# Mutating a nanobody against a Bifidobacteriaceae toxin

The target was a toxin from Bifidobacteriaceae.

Target sequence: MAIRFDPKSAYKHFDEDHLNEEEILKAMAKPIWFALVDPNDVSNPPSSKGTVVALVICLRHPGAWQDDLIEVLARPQGKDFLVFHVEHLTDKWFKYWKRWGK

Starting nanobody, numbered sequentially along the chain: QVQLQESGGGLVQAGGSLRLSCAASGQLSSNAYMGWFRQAPGKEREFVALIRLGGGRTYYADSVQGRFTISRDNAETTVYLQMNSLKPEDTAVYYCAAIDPPSTSSGGLYVYWGQGTQVTVSS

Here is the predicted structure of the unmutated complex.
Amino acid sequence: MAIRFDPKSAYKHFDEDHLNEEEILKAMAKPIWFALVDPNDVSNPPSSKGTVVALVICLRHPGAWQDDLIEVLARPQGKDFLVFHVEHLTDKWFKYWKRWGK
Amino acid sequence: QVQLQESGGGLVQAGGSLRLSCAASGQLSSNAYMGWFRQAPGKEREFVALIRLGGGRTYYADSVQGRFTISRDNAETTVYLQMNSLKPEDTAVYYCAAIDPPSTSSGGLYVYWGQGTQVTVSS
């Protein structure tokens, strides 16, 4: 199993949020929260309806700042997961986490 | 390490039904998901159905919505896929899948795959 980044969409916020792949992969190994979400709840999915989306909320790095959370969205592609979105944690997915994160 | 064992595949006439089972051995959290993907010859493996082990929320591909039902056995980590109104385009190898939350033990986002069971729907 491998995690790959979609070249068309995954890097959209990298410059603005100062992100890099190595940091994100390390962060995902120690998630704060994980869920599969309905693709219809994703604002701009790269694939058609009828798939699932994995949401991983994690600390950007193992640091002292509890507000430095990122959201990672990935979908299955073949045997792998394809990351198509990474951003600092948005209010939308924070609320989703709090609603479903019992 | 989680191991998955599928059963229930076979040959069936269009309009017929089959029930697939998948038993998991090993530890899965209540936040894990189990279900099926399928792969037809020359195509990529595609999502069919998933159920969350805690709480039972279900997810279906559009192509099977209303025809397939995923369920689980609370006493054992076993999930079932009831496939009704089968069509020739449902012909594929069906793979059981388990998606466990990333943890220090798993080291990331992982999918565990079964060996697959053939479903063939003839017209």
């Amino acid at each position: 199993m491998a995690i790959r980044f979609d070249p068309k969409s995954a890097y959209k916020h990298f410059d603005e949020d100062h992100l890099n792949e190595e940091e994100i992969l390390k962060a995902m190994a120690k998630p704060i929260w994980f869920a599969l979400v309905d693709p219809n709840d994703v604002s701009n999915p790269p694939s058609s309806k009828g798939t699932v989306v994995a949401l991983v909320i994690c600390l950007r790095h193992p640091g002292a700042w509890q507000d430095d959370l990122i959201e990672v969205l990935a979908r299955p592609q073949g045997k792998d997961f394809l990351v198509f979105h990474v951003e600092h944690l948005t209010d939308k997915w924070f609320k989703y986490w709090k609603r479903w994160g019992k | 390490q989680v191991q998955l064992q599928e059963s229930g595949g076979g040959l069936v006439q269009a309009g017929g039904s089959l029930r697939l089972s998948c038993a998991a051995s090993g530890q899965l959290s209540s936040n894990a998901y189990m279900g099926w993907f399928r792969q037809a010859p020359g195509k990529e493996r595609e999502f069919v159905a998933l159920i969350r082990l805690g709480g039972g929320r279900t997810y279906y591909a559009d192509s099977v919505q209303g025809r397939f039902t995923i369920s689980r056995d609370n006493a054992e980590t076993t999930v079932y896929l009831q496939m009704n109104s089968l069509k020739p385009e449902d012909t594929a190898v069906y793979y059981c899948a388990a998606i466990d939350p990333p943890s220090t033990s798993s080291g990331g986002l992982y999918v565990y795959w079964g060996q697959g069971t053939q479903v063939t729907v003839s017209s």

Every structure and binding effect described here was computed, not measured.

Design 1. Y33->E/L109->R made the nanobody far less likely to bind, by the model, so the starting sequence remained the current lead. The binder's Y33, in CDR1, had rested against target F34, A35 and L36 and hydrogen bonded to the L36 backbone. L109, in CDR3, had leaned on target F34 and F81. The mutant could not be placed reliably. Burying charge in this hydrophobic patch may have been costly, but the pair did not reveal which mutation mattered.

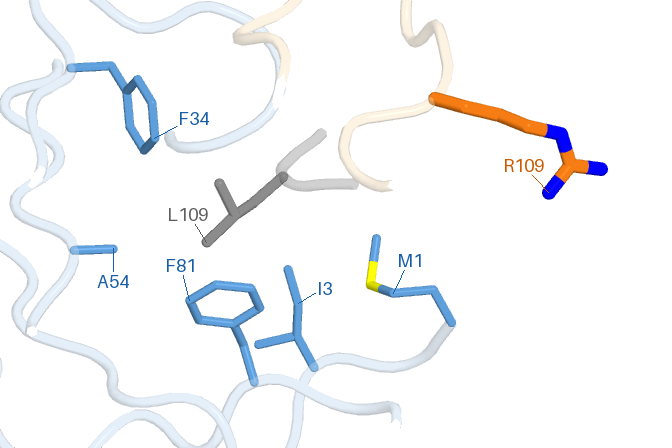
L109->R laid onto the earlier pose, with the old side chain gray, the new one orange and target M1, I3, F34, A54 and F81 blue. Here and below, any dashes link polar atoms that lie close in one sampled model; a bond that most other predictions lack is treated as absent in the text.

Design 2. T104->Q, in CDR3, left predicted affinity about the same. Threonine had only grazed target A29 and K30, whereas the longer glutamine lay against K30. That closer contact brought no clear benefit, and the mutation was not kept.

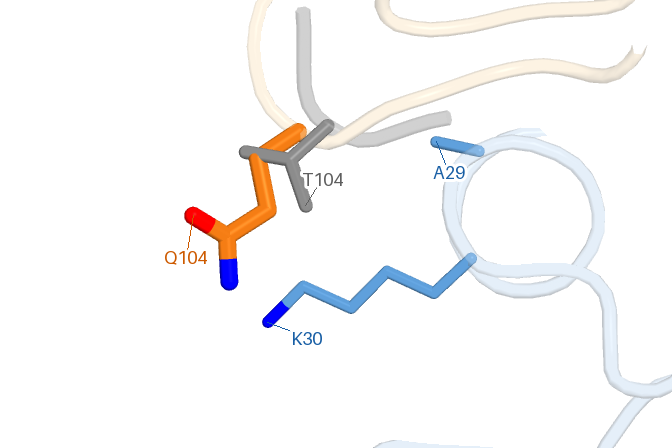
T104->Q beside target A29 and K30.

Design 3. Y59->I, in CDR2, was predicted to be advantageous and became the current lead. Tyrosine had touched target L36 and V52 and hydrogen bonded to the L36 backbone. Isoleucine sat against L36 and D38, while the binder's R57 took up bonding to that backbone. Binder D62 also gained a hydrogen bond to target N40, and binder I99 reached L36. The smaller side chain may have let its neighbors settle closer.

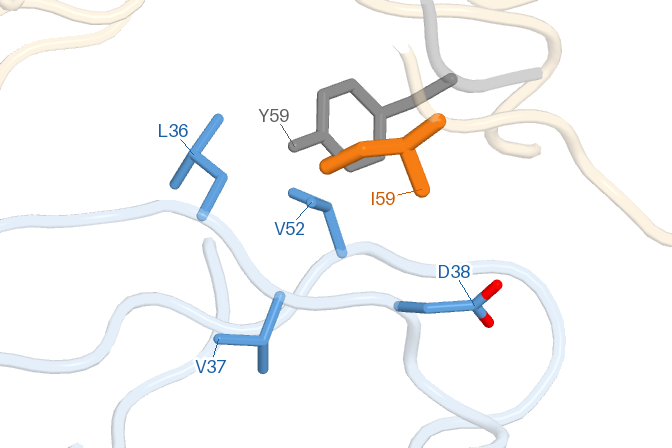
Y59->I with target L36, V37, D38 and V52.

Design 4. With Y33->F/L50->P, predicted affinity was lower, and both mutations were dropped. Phenylalanine kept the contacts with target F34, A35 and L36 but, lacking a hydroxyl, lost the hydrogen bond. Proline in CDR2 touched target L36 in place of V52, and the binder's R57 and I59 lost their hold on L36. Either the missing hydroxyl or proline's backbone constraints could have been responsible.

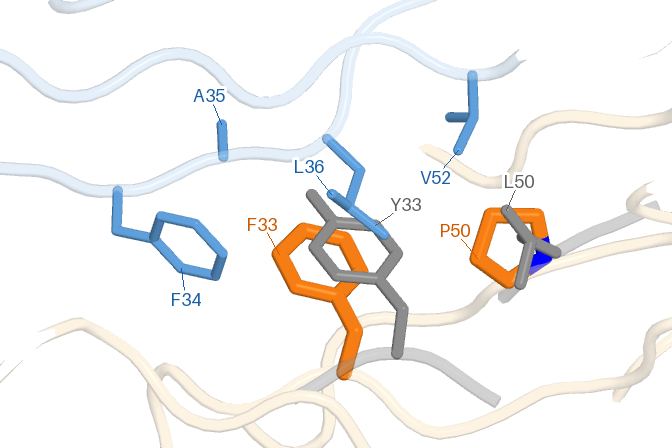
Y33->F/L50->P with target F34, A35, L36 and V52.

Design 5. G108->D, in CDR3, was predicted to be damaging and was discarded. Neither residue held a lasting contact with the target, but the surroundings rearranged. Despite gains elsewhere, binder I99 left target L36, binder P102 left target F34, and binder T104 lost its backbone hydrogen bond with target A29. Glycine may have allowed a loop shape that aspartate could not easily adopt.

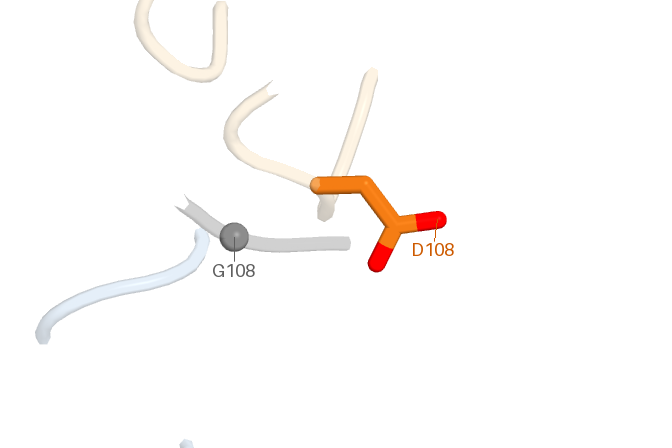
G108->D, with no target residue near enough to draw.

Design 6. Y33->K left the binder far less likely to bind, by the model, and was rejected. No dependable pose emerged. Lysine removed the ring that had covered target F34, A35 and L36, and its flexible, positively charged side chain was presumably a poor replacement for tyrosine's link to the L36 backbone.

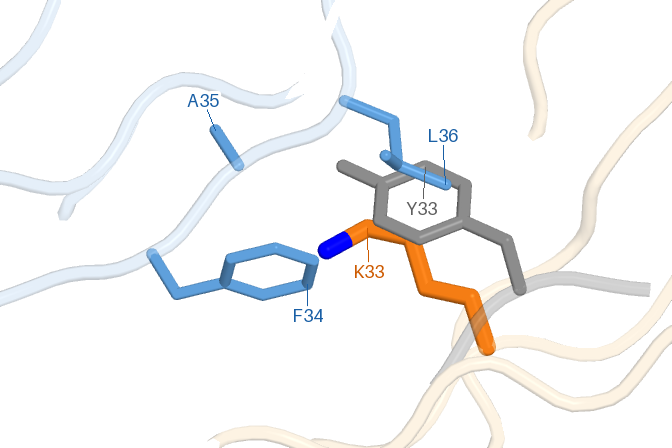
Y33->K beside target F34, A35 and L36.

Design 7. Predicted affinity was much lower for Y33->D/I59->W, so the current lead stood. The model found no convincing placement, leaving no new contacts to inspect. Aspartate may have been too short to reach the backbone of target L36, and tryptophan may have crowded the spot where isoleucine had met target L36 and D38. Neither effect was isolated.

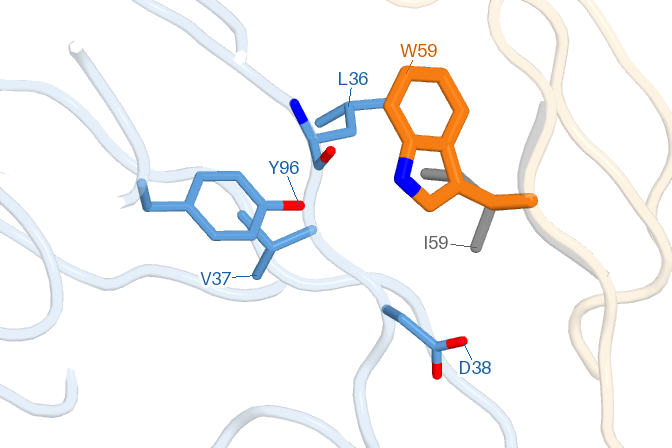
I59->W laid onto the earlier pose, with target L36, V37, D38 and Y96.

Design 8. Y33->F/I59->V was predicted to be damaging and was not carried forward. Phenylalanine again preserved the ring contacts without the hydrogen bond to target L36. Valine, a carbon shorter than isoleucine, only brushed target L36, V37, D38 and V52. The lost bond echoed design 4, although the looser fit at position 59 could also have contributed.

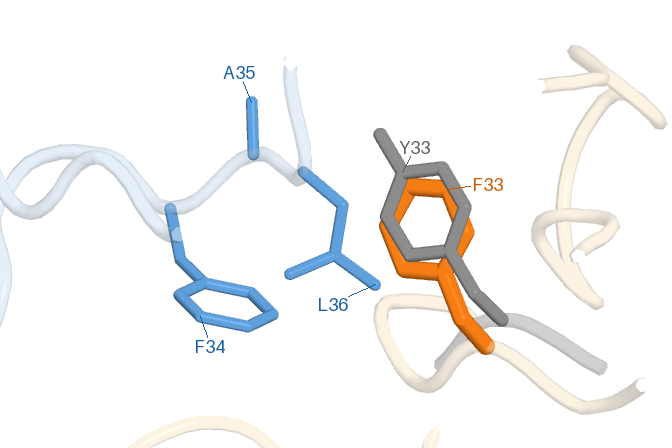
Y33->F against target F34, A35 and L36.

Design 9. The CDR3 pair I99->L/T104->I lowered predicted affinity and was set aside. Leucine, with its different branching, retained target L36 but lost F81. At position 104, the backbone hydrogen bond with target A29 disappeared. Farther away, binder R57 parted from target W100 and binder D62 from target N40, so the losses extended beyond the mutated loop.

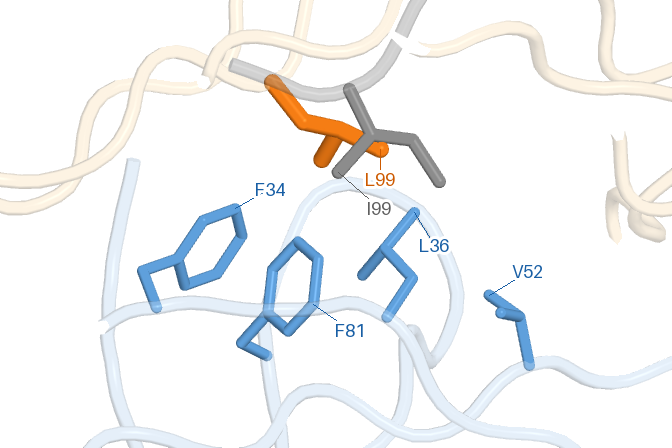
I99->L among target F34, L36, V52 and F81.

Design 10. P102->M/T104->D made the nanobody more likely to bind, by the model, and both CDR3 mutations joined Y59->I in the current lead. Methionine met target P31, where proline had met F34. Aspartate gave up the backbone bond to target A29 and found no regular partner, while binder L50 gained contact with target L36. Replacing a rigid proline with a long hydrophobic side chain may have helped, but neither mutation could be credited alone.

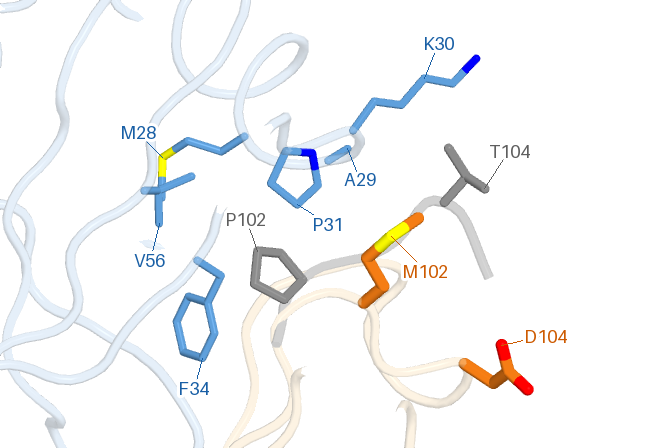
P102->M/T104->D with target M28, A29, K30, P31, F34 and V56.

Design 11. Predicted affinity was higher with V111->F, in CDR3, which was added to the current lead. Valine had contacted target K79 and F81 and shared a backbone hydrogen bond with K79. Phenylalanine instead lay against P76 and F81. Aromatic rings pair well with proline and with other rings, which plausibly outweighed the lost bond.

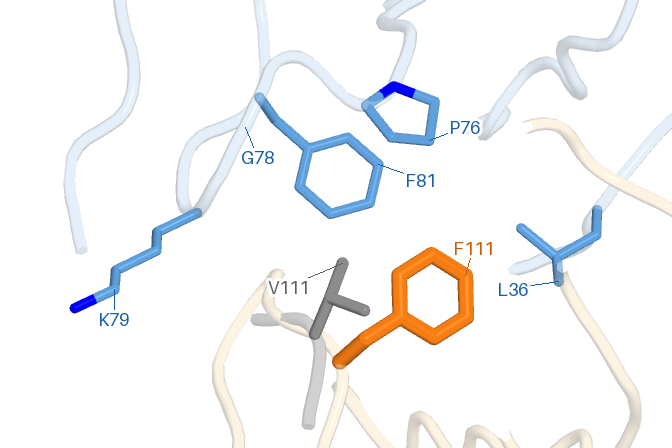
V111->F with target L36, P76, G78, K79 and F81.

Design 12. G107->R, in CDR3, was predicted to be tolerated, with no clear gain, and was not retained. Glycine had made no consistent contact, and arginine merely skimmed target M1. Binder L109 picked up target M28, while binder R57 lost its bond to the backbone of target L36. Those changes may have offset each other.

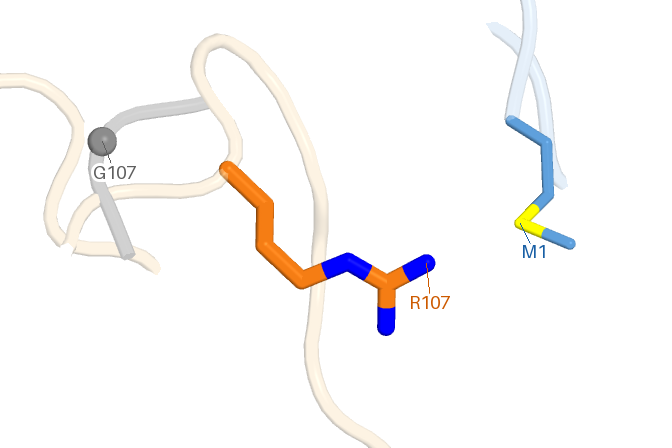
G107->R near target M1.

Design 13. S105->G/G108->D was predicted to be severely damaging, leaving the current lead unchanged. Neither CDR3 position had steadily engaged the target. Afterward, G105 only grazed target A29, and D108 did the same with M1, A2 and I3. More tellingly, binder I99 lost target F34, and binder M102 lost both W33 and F34, suggesting that the loop had loosened from this aromatic patch.

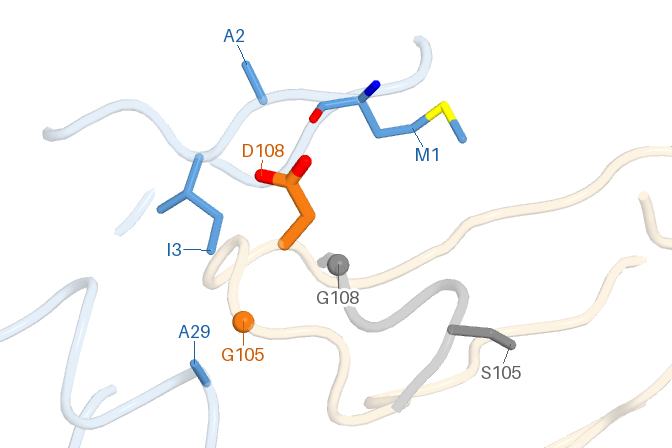
S105->G/G108->D, with the old binder laid onto the new pose, near target M1, A2, I3 and A29.

Design 14. G108->D alone gave much lower predicted affinity and was again discarded. Aspartate still had no stable target partner, but the binder shifted position. Its F111 gained target M1, while its R57, I59 and D62 lost target W100, D38 and N40, respectively. As in design 5, the glycine seemed to matter through loop shape.

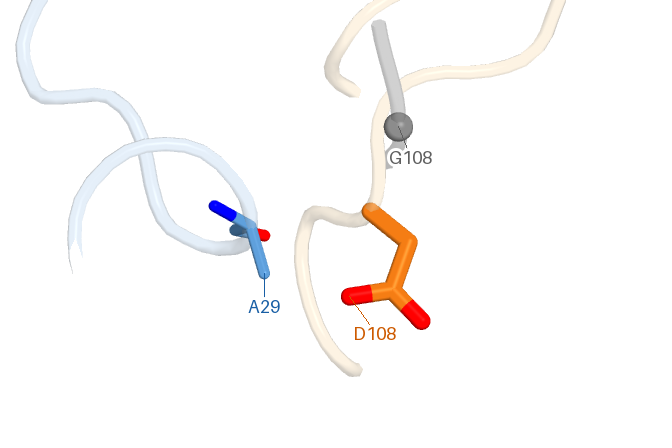
G108->D, with the old binder laid onto the new pose and target A29 drawn.

Design 15. S105->G alone made binding far less likely, by the model, and was rejected. Glycine made only glancing contact with target A29. Binder I99 gained target L36, but binder M102 again came away from target W33 and F34. Serine may have steadied the loop that presented the methionine. Each half of design 13 was therefore predicted to be damaging by itself.

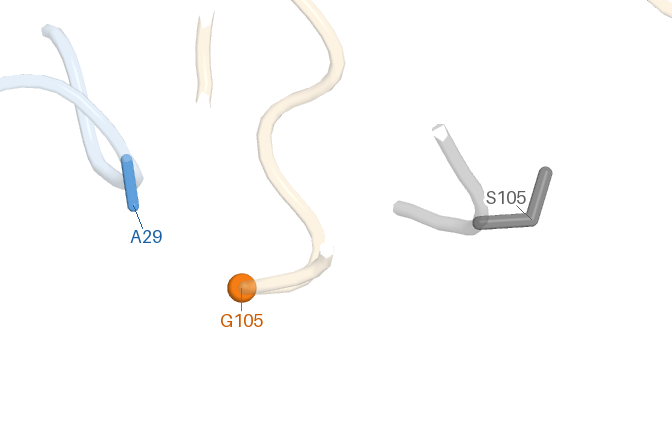
S105->G near target A29, with the old binder laid onto the new pose.

Design 16. Y33->K, now made on the current lead, was predicted to be highly damaging and was dropped. As in design 6, the model could not settle on a pose. The CDR3 mutations acquired since then apparently could not compensate for lysine replacing the tyrosine at target F34, A35 and L36.

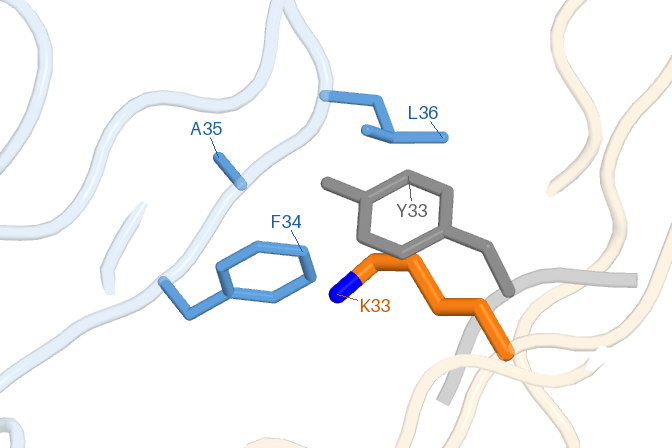
Y33->K with target F34, A35 and L36.

Design 17. Y33->E left predicted affinity essentially unchanged, and the current lead kept its tyrosine. Glutamate lost target F34 and A35 but still touched L36 and hydrogen bonded to its backbone. Binder R52 gained contact with target W33 and a bond to the F34 backbone, perhaps compensating, although binder I59 left L36. The ring was thus dispensable here. This cast suspicion on L109->R in design 1, though that design had a different background.

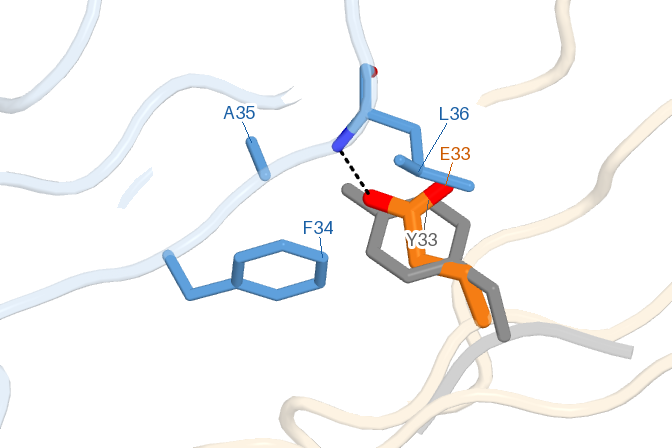
Y33->E with target F34, A35 and L36.

Design 18. P101->D, in CDR3, made the nanobody less likely to bind, by the model, and was not kept. Aspartate retained target F34 and added P31, but binder I99 lost target F81, and binder M102 lost target W33 and F34. Proline's rigidity may have held those hydrophobic neighbors in place.

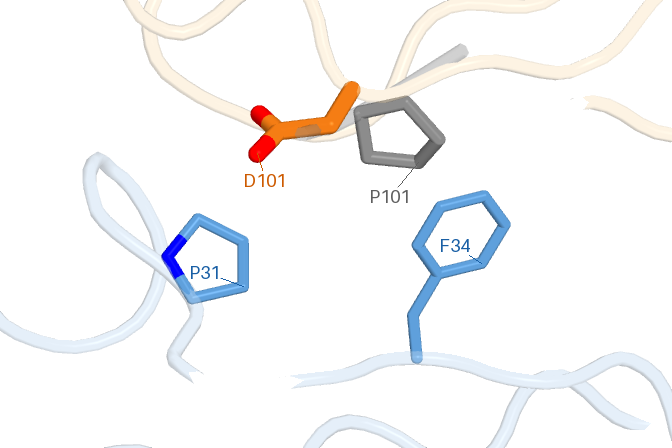
P101->D beside target P31 and F34.

The best overall was design 11, carrying Y59->I/P102->M/T104->D/V111->F. Its predicted affinity was far higher than that of the starting nanobody, and its interface was modelled with confidence.

Final sequence: QVQLQESGGGLVQAGGSLRLSCAASGQLSSNAYMGWFRQAPGKEREFVALIRLGGGRTIYADSVQGRFTISRDNAETTVYLQMNSLKPEDTAVYYCAAIDPMSDSSGGLYFYWGQGTQVTVSS

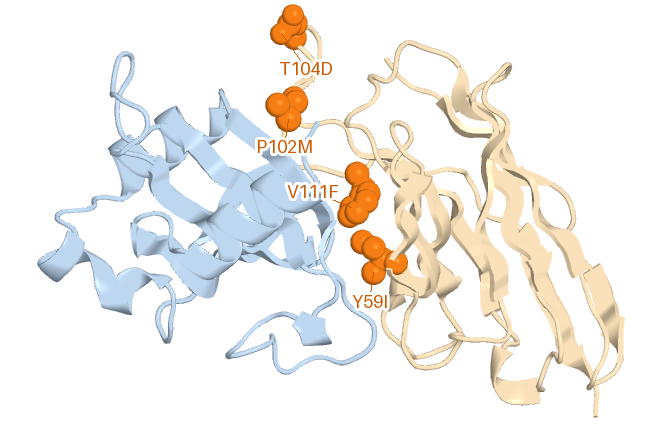
The final complex, with the target pale blue, the binder pale orange and side chains that differ from the start as orange spheres.

The predictions favored a binder that covered the target's hydrophobic strands and hydrogen bonded to their exposed backbone. In CDR3, that meant nonpolar side chains: I99 and L109 on target F34 and F81, P101 on F34, M102 across P31, W33 and F34, and an aromatic F111 against P76 and F81. Binder F47 and L50 covered target V52, while isoleucine at position 59 fitted along target L36, V37 and D38.

The favored polar links ran from binder Y33 and R57 to the backbone of target L36, from R57 to target Y96, and from binder D62 to target N40. At position 33, the residues that fared best, tyrosine and glutamate, both kept the backbone bond.

The model argued against lysine at binder position 33, aspartate at 101 or 108, and glycine at 105. It favored keeping S105 and G108 even though neither steadily touched the target, probably because they shaped the loop that did.